# Editing a minibinder against a SpoU-type methyltransferase

A tyrosine on one of the target's strands was the landmark of this site, lying among other aromatic residues and beside a stretch of loop. The target was a tRNA/rRNA methyltransferase SpoU type domain-containing protein from Candidatus Dojkabacteria, possibly a single domain of it, and the binder was an 81-residue minibinder.

Target sequence: MKQLRGTELKRFNKQNSKHNFDILLILENIQYASNVAGIFRTADACGVQEIYLAGSSHTPPFGAKLQKASRSKEKRIPWKYFPNIDKAVKQARHKGYEVVGLELTDESQDIDEFISKNRNYKLAIIVGNEAQGLTNNALNNLDSAIYIPMFGKGASLNVGVSTAVLLYKLILK

Starting binder: EPIEEEITFTFDSLEELKEFMKKLAKYGVNFQPVDDDDDGEYYYYGVIEKDGKIYQITIIVKNGKATVTIRIWNAEDLEEE

In silico complex, binder last:
């Protein structure tokens, strides 16, 4: 067997079927530019429609190194800054998105439970600060919350990793 | 990757704000399109990279006063040791 590279890799990827989801990502207070840049790359791979950057989140442009690593995906995916989560959610709802948070709460569903019950293909997904998670304002705006089960002691996933896990669980059959 | 510096200050008049924004535009700050908000609070957001730093500028206008927050990042050090 051989690794696909260059033109062969690109041709192989073009044959992938499209998924049914219309996904908007909302990044609340993402503190590290590397996490934002990585989420832009993941969002491109997943066919995310747009990214809202809220509060203290980093926005493009990224520094030269992060821009090279992201392959300038921040130039392909539309994005918009909002000073707080309330304004970002208001716009998402105006566009018809159901608003879902990626956070462990007393009302959250595990990722498989959410997917099995979910019939809405137009989702705005809010992810939060690396240390603090979602603010109370963000939590009060959710239609529902999703968590990724942890099987290790006290561990949590990096926000970019958890975003990728959720997105691929949604779009892959 | 953390912000290097955050500066906050205010203008008590929209005329002073407009002069400040003219200076920012002269330096090449690109403001995103303004969203219309009818509750008397609106905002501007712009960004510029200069001399190896990234300046993220948020201006919130409420009750005739403008609060300006400038968040500063060192573009060259974002992924370096």
């Amino acid at each position: 067997m051989k690794q696909l590279r260059g033109t062969e890799l690109k041709r192989f990827n073009k044959q992938n079927s499209k998924h049914n989801f219309d996904i908007l990502l909302i990044l609340e207070n993402i503190q590290y530019a590397s996490n934002v840049a990585g989420i832009f790359r993941t969002a491109d791979a997943c066919g995310v429609q747009e990214i809202y950057l809220a509060g203290s989140s980093h926005t493009p442009p990224f520094g030269a190194k992060l821009q090279k690593a992201s392959r300038s995906k921040e130039k392909r995916i539309p994005w918009k800054y909002f000073p707080n989560i309330d304004k970002a959610v208001k716009q998402a709802r105006h566009k018809g998105y159901e608003v879902v948070g990626l956070e462990l709460t007393d009302e959250s569903q595990d990722i498989d439970e959410f997917i099995s019950k979910n019939r809405n293909y137009k989702l705005a997904i809010i992810v939060g600060n690396e240390a603090q998670g979602l603010t109370n304002n963000a939590l009060n705006n959710l239609d529902s919350a999703i968590y990724i089960p942890m099987f290790g002691k006290g561990a949590s996933l990096n926000v970019g990793v958890s975003t990728a896990v959720l997105l691929y669980k949604l779009i892959l059959k | 990757e953390p912000i290097e510096e955050e500066i906050t200050f205010t203008f008590d008049s929209l005329e002073e704000l407009k002069e400040f924004m003219k200076k920012l535009a002269k330096y090449g700050v690109n403001f995103q399109p303004v969203d219309d908000d009818d509750d008397g609070e609106y905002y501007y957001y712009g960004v510029i990279e200069k001399d190896g730093k990234i300046y993220q500028i948020t201006i919130i206008v409420k009750n005739g006063k403008a609060t300006v927050t400038i968040r500063i990042w060192n573009a060259e050090d974002l992924e370096e040791e």

All structures here were modelled, so every effect on binding is a prediction, not a measurement.

At the start, binder Q32, Y43 and Y45 gathered around that tyrosine, target Y81. Binder D35 and D37 paired with target K80 and K87, while binder V47, R71 and W73 met the target's G55–G63 loop. Each round edited the current lead, the best design up to that point, and was compared with it.

## The Y81 strand and nearby lysines

Round 1 tried Y45F on the binder's second strand, where Y45 hydrogen-bonded to target T59 and lay against T59 and Y81. The model suggested that the edit left affinity about where it was, and Y45 stayed. The phenylalanine lost the hydrogen bond but touched target T59, W79 and Y81, while binder R71 gained a bond to the backbone of target G55. The ring probably mattered more than its hydroxyl.

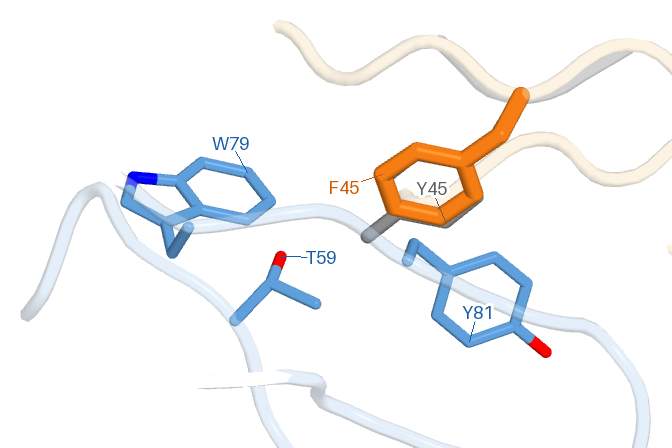
Binder Y45F, with the old side chain in gray, the new one in orange, and target T59, W79 and Y81 in blue. Only one of the repeated predictions is pictured each time, with dashes for its possible hydrogen bonds; some don't hold up in repeat predictions, and the text doesn't count them.

Round 2 made Q32H in a binder loop, where the glutamine rested on target Y81 and hydrogen-bonded to its backbone. Predicted binding under Q32H was impaired, and the edit was dropped. The binder could not be placed reliably, so its new contacts were unknown. A rigid imidazole may have been unable to reach the backbone as the flexible amide had.

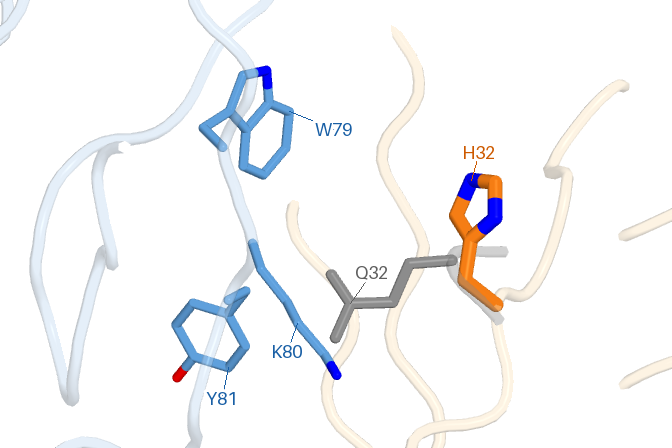
Binder Q32H beside target W79, K80 and Y81.

Round 3 combined T58L, on the third strand, with T78 in place of L78 (L78T) in the C-terminal loop. Binder T58 had only grazed target Y81, as L78 had target A33 and L66. Computed binding went up, and both edits entered the current lead. L58 settled against target P83, T78 had no lasting partner, and binder R71 gained a hydrogen bond to the target G55 backbone. Leucine's nonpolar reach plausibly suited the proline ring, but neither edit was tested alone.

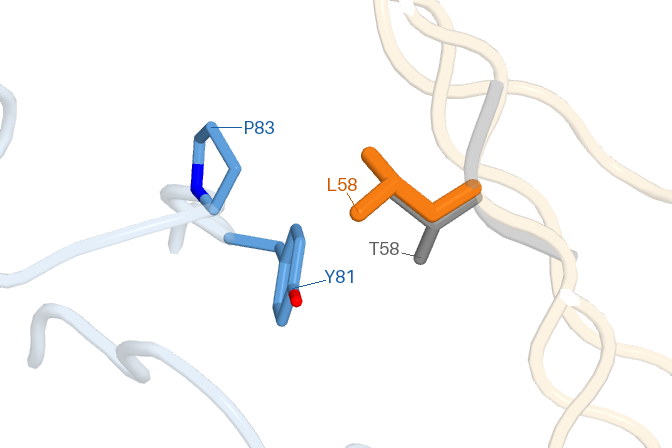
Binder T58L with target Y81 and P83.

Round 4 tried D35F, at the binder loop residue that formed a salt bridge with target K80. In the prediction, this probably left the binder holding the target less tightly, so D35 stayed. The phenylalanine found no stable contact, suggesting that a useful charge pair had been given up with nothing in return.

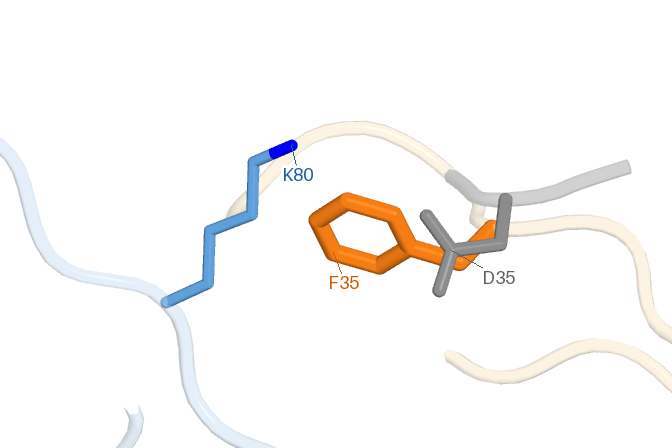
Binder D35F and target K80.

Round 5 made Q32K, again replacing the glutamine bonded to the backbone of target Y81. Our model estimated that the edit greatly diminished binding, and it was discarded. No trustworthy arrangement of the complex emerged. Lysine has the reach, but it is charged and cannot accept a hydrogen bond, which may have made it a poor substitute for an amide.

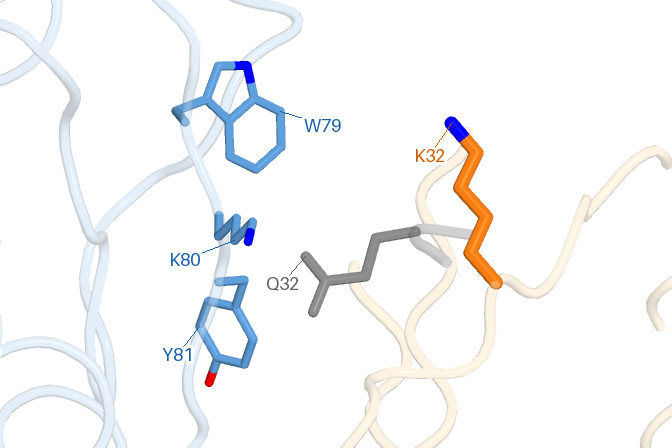
Binder Q32K near target W79, K80 and Y81.

Round 6 tried E41D at a binder loop position that only brushed target K87. With this edit, engagement with the target was expected to be severely impaired, and E41 was retained. The complex could not be modelled with confidence. So faint a contact did not explain why shortening the side chain should cost so much.

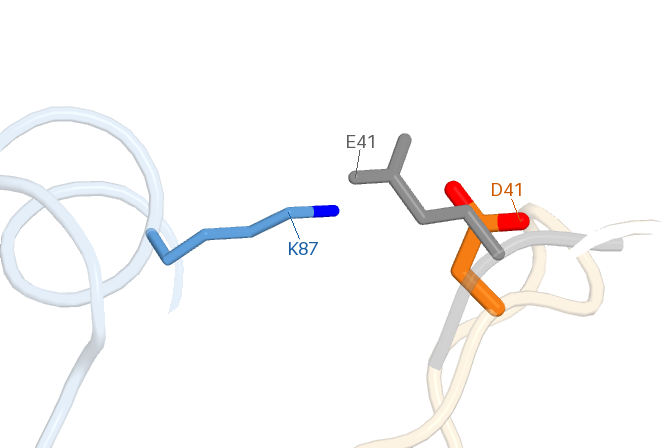
Binder E41D and target K87.

## The G55–G63 loop and the binder's tail

Round 7 made R71Y on the binder's fourth strand, where the arginine hydrogen-bonded to the backbone of target G55 and leaned on S56. The model suggested that affinity remained much as before, and R71 stayed. The tyrosine made no consistent contact, but binder W73 picked up target A33 and a hydrogen bond to target H58. Those gains may have offset the loss.

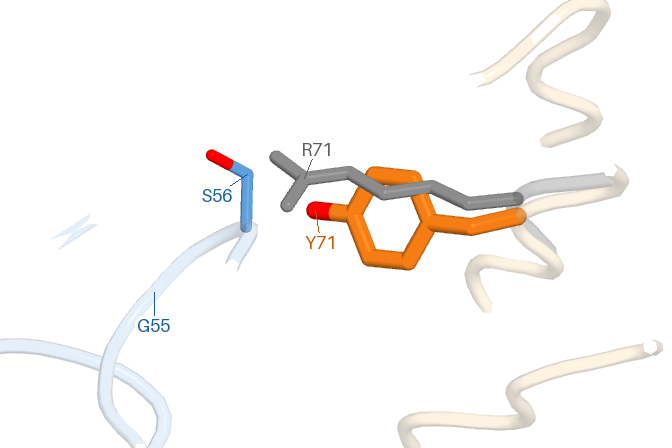
Binder R71Y with target G55 and S56.

Round 8 tried D77N in the binder's C-terminal loop, where the aspartate had no regular partner on the target. Modelled binding under D77N was improved, and the edit joined the current lead. The asparagine had no regular partner either, so the contacts offered no explanation. Removing a negative charge from a very acidic tail might have eased repulsion within the binder.

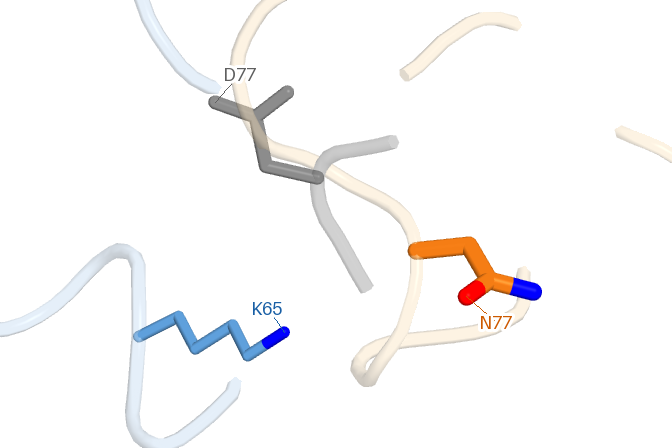
Binder D77N and target K65.

Round 9 made E79D further along the tail, where the glutamate just reached target K65. Predicted binding stayed put, and the edit was not kept. The shorter aspartate held no persistent contact, which suggested that the brush with the lysine had contributed little.

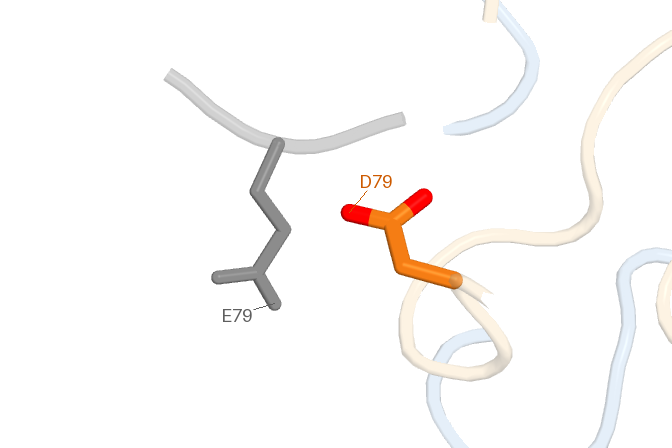
Binder E79D, with the old binder laid onto the new pose and no target residue close enough to draw.

Round 10 paired two loop edits, D39E and E79S. Binder D39 had skimmed target K87 and K90, and binder E79 had skimmed target K65. By the model's estimate, the pair probably left the binder holding on about as tightly, so the current lead stood. Neither new residue engaged the target steadily, though binder R71 came to rest on target S56. Both positions appeared peripheral in this design.

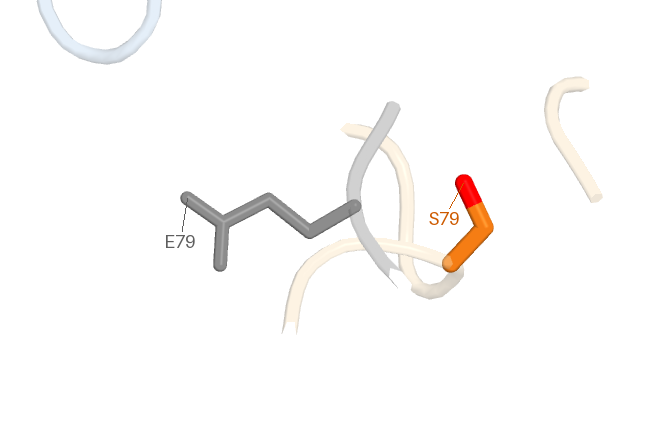
Binder E79S, with the old binder overlaid on the new pose and no target residue near enough to show.

## The surface around P61, W79 and Y81

Round 11 tried V47F on the second strand, where the valine sat against target P61. Our model estimated that the edit diminished binding, and V47 stayed. The phenylalanine still touched target P61 and also reached W79, so lost contact was not the explanation. The larger ring may have crowded the site, or the strand may have preferred a β-branched residue.

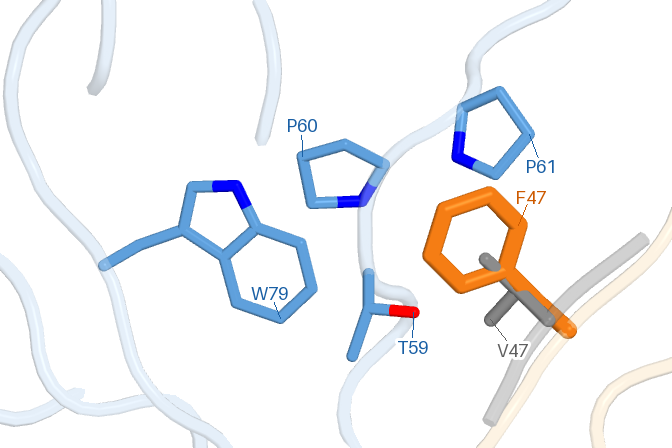
Binder V47F among target T59, P60, P61 and W79.

Round 12 repeated Y45F on the updated lead, in which Y45 hydrogen-bonded to target T59 and lay against T59, W79 and Y81. With the edit, engagement was predicted to be preserved, and the tyrosine again stayed. F45 touched the same residues without the hydrogen bond, and binder Q56 gained a bond to the backbone of target S57. This supported the inference that aromatic packing was the position's main job.

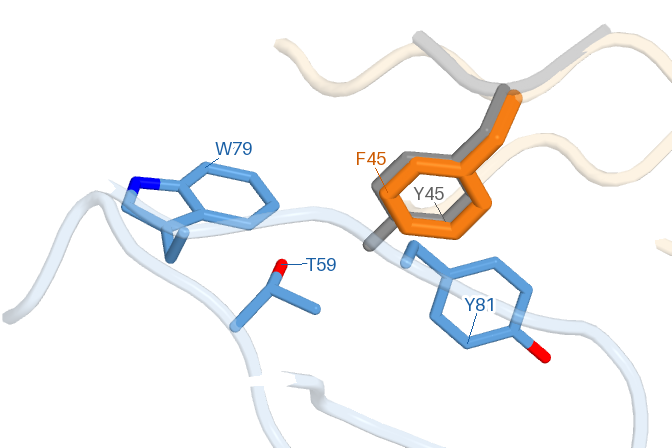
Binder Y45F against target T59, W79 and Y81.

Round 13 made Q32M, at the glutamine that contacted target Y81 and bonded to its backbone. The model suggested that affinity ended far lower than before, and the edit was rejected.

The methionine lay against target W79 instead, and other contacts shifted. Binder Y43 and R71 lost hydrogen bonds to target Y81, and binder V47 left target P61. In exchange, binder V34 touched target Y81, binder Y43 bonded to target K87, and binder Q56 bonded to the target S57 backbone. Since histidine, lysine and methionine all fell short, glutamine's amide seemed to help hold the binder in position along the target strand.

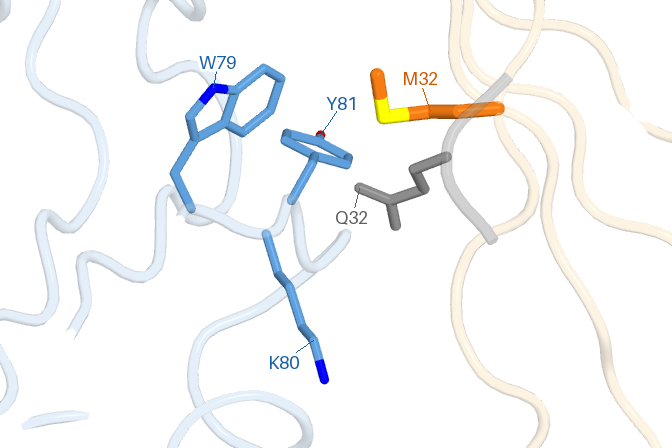
Binder Q32M alongside target W79, K80 and Y81.

## The Q31–S34 and G55–L66 segments

Round 14 combined P2N, near the binder's N-terminus, with W73R on its fourth strand. The proline had rested on target Y32, and the tryptophan on target H58 and F62. Predicted binding under the pair was improved, and both edits were carried forward.

N2 touched target Q31, while R73 stayed against target H58 and hydrogen-bonded to the backbone of S56 and S57. Binder Q56 also gained a bond to the target S57 backbone. Arginine's hydrogen-bond donors plausibly suited the loop's exposed carbonyls, although the gain could not be assigned to either edit.

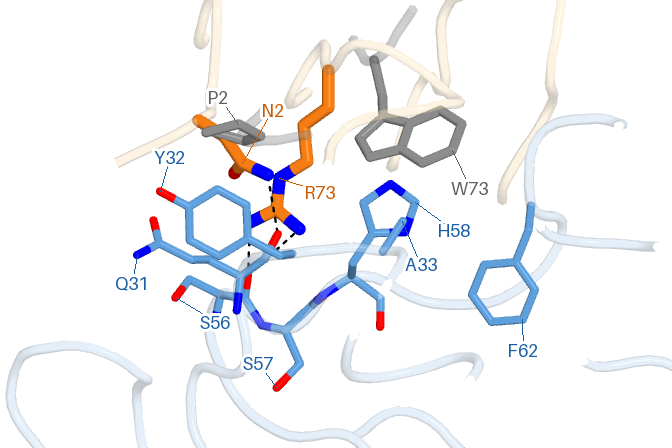
Binder W73R and P2N with target residues including Q31, Y32, S56, S57, H58 and F62.

Round 15 tried E76D in the binder's tail, where the glutamate touched target G63 and K65 and hydrogen-bonded to the backbone of A64 and K65. Computed binding went up, and D76 entered the current lead. The aspartate bonded to the backbone of target G63, A64, K65 and L66 and nestled against G63, K65 and L66, while binder N77 gained contact with target A33. Backbone NH groups at the start of a helix are natural partners for a carboxylate, and the shorter side chain probably capped this one more neatly.

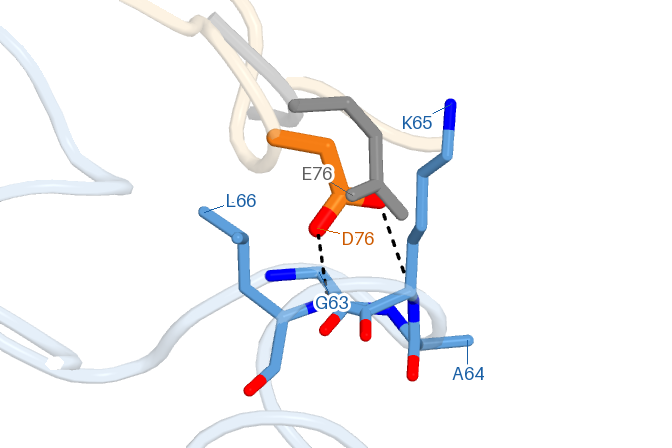
Binder E76D with target G63, A64, K65 and L66.

Round 16 paired N2P, restoring the starting proline, with R71W. Binder N2 now touched target Q31 and Y32 and bonded to the Q31 backbone, while binder R71 bonded to the backbone of target G55. As modelled, the pair probably left the binder gripping less tightly, and neither edit was kept.

P2 lay on target Y32 and W71 on target G55 and S56, both without hydrogen bonds. Binder R73 gained a bond to the target Q31 backbone, and binder E79 met target K65. However, binder Y43 left target F82, binder Y45 left target W79, and binder A75 lost its backbone bond with target G63. Lost hydrogen bonds and looser aromatic packing may explain the drop, but the two edits' shares were unknown.

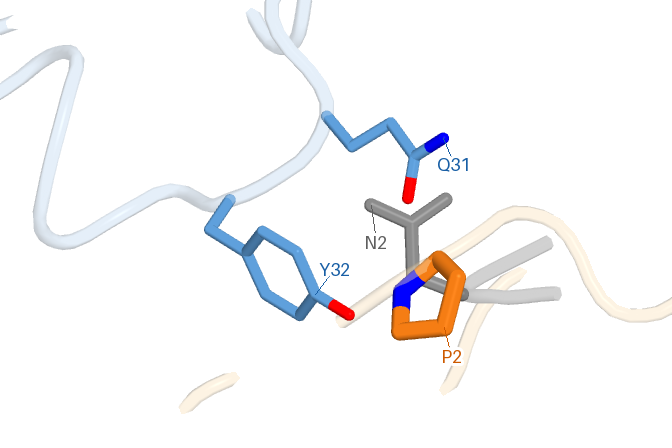
Binder N2P with target Q31 and Y32.

## The whole interface

The best design came from round 15 and carried P2N, T58L, W73R, E76D, D77N and L78T. It was predicted to bind far better than the start, and its interface was modelled with confidence.

Final binder: ENIEEEITFTFDSLEELKEFMKKLAKYGVNFQPVDDDDDGEYYYYGVIEKDGKIYQILIIVKNGKATVTIRIRNADNTEEE

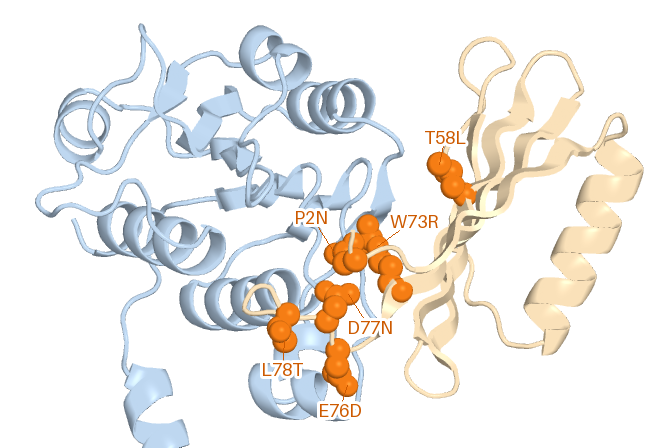
The final complex, with the target in pale blue, the binder in pale orange, and side chains that differ from the start as orange spheres.

Around target Y81, the predictions favored glutamine at binder position 32 to bond to the backbone, and aspartate at 35 to pair with target K80. Either tyrosine or phenylalanine served at 45, and a compact valine at 47 suited target P61. Binder Y43, never edited, spanned target Y81, F82, P83 and K87. Binder L58, introduced in a paired edit, added nonpolar contact with target Y81 and P83.

Along target G55–L66, the predictions favored polar side chains that bonded to backbone: aspartate over glutamate at binder position 76, and arginine at 73, which arrived together with the asparagine at 2 that met target Q31. They also preferred asparagine to aspartate at 77, which ended up beside target Y32, A33, S34 and H58. Binder E79 tolerated earlier edits, but was not retested in the final design, where it bonded to target N35 and N158.

The predictions argued against replacing binder Q32, putting phenylalanine at 35 or 47, shortening E41, or combining proline at 2 with tryptophan at 71. Overall, they favored keeping the aromatic packing around target Y81 and meeting the exposed backbone with polar groups of suitable length, rather than adding larger rings.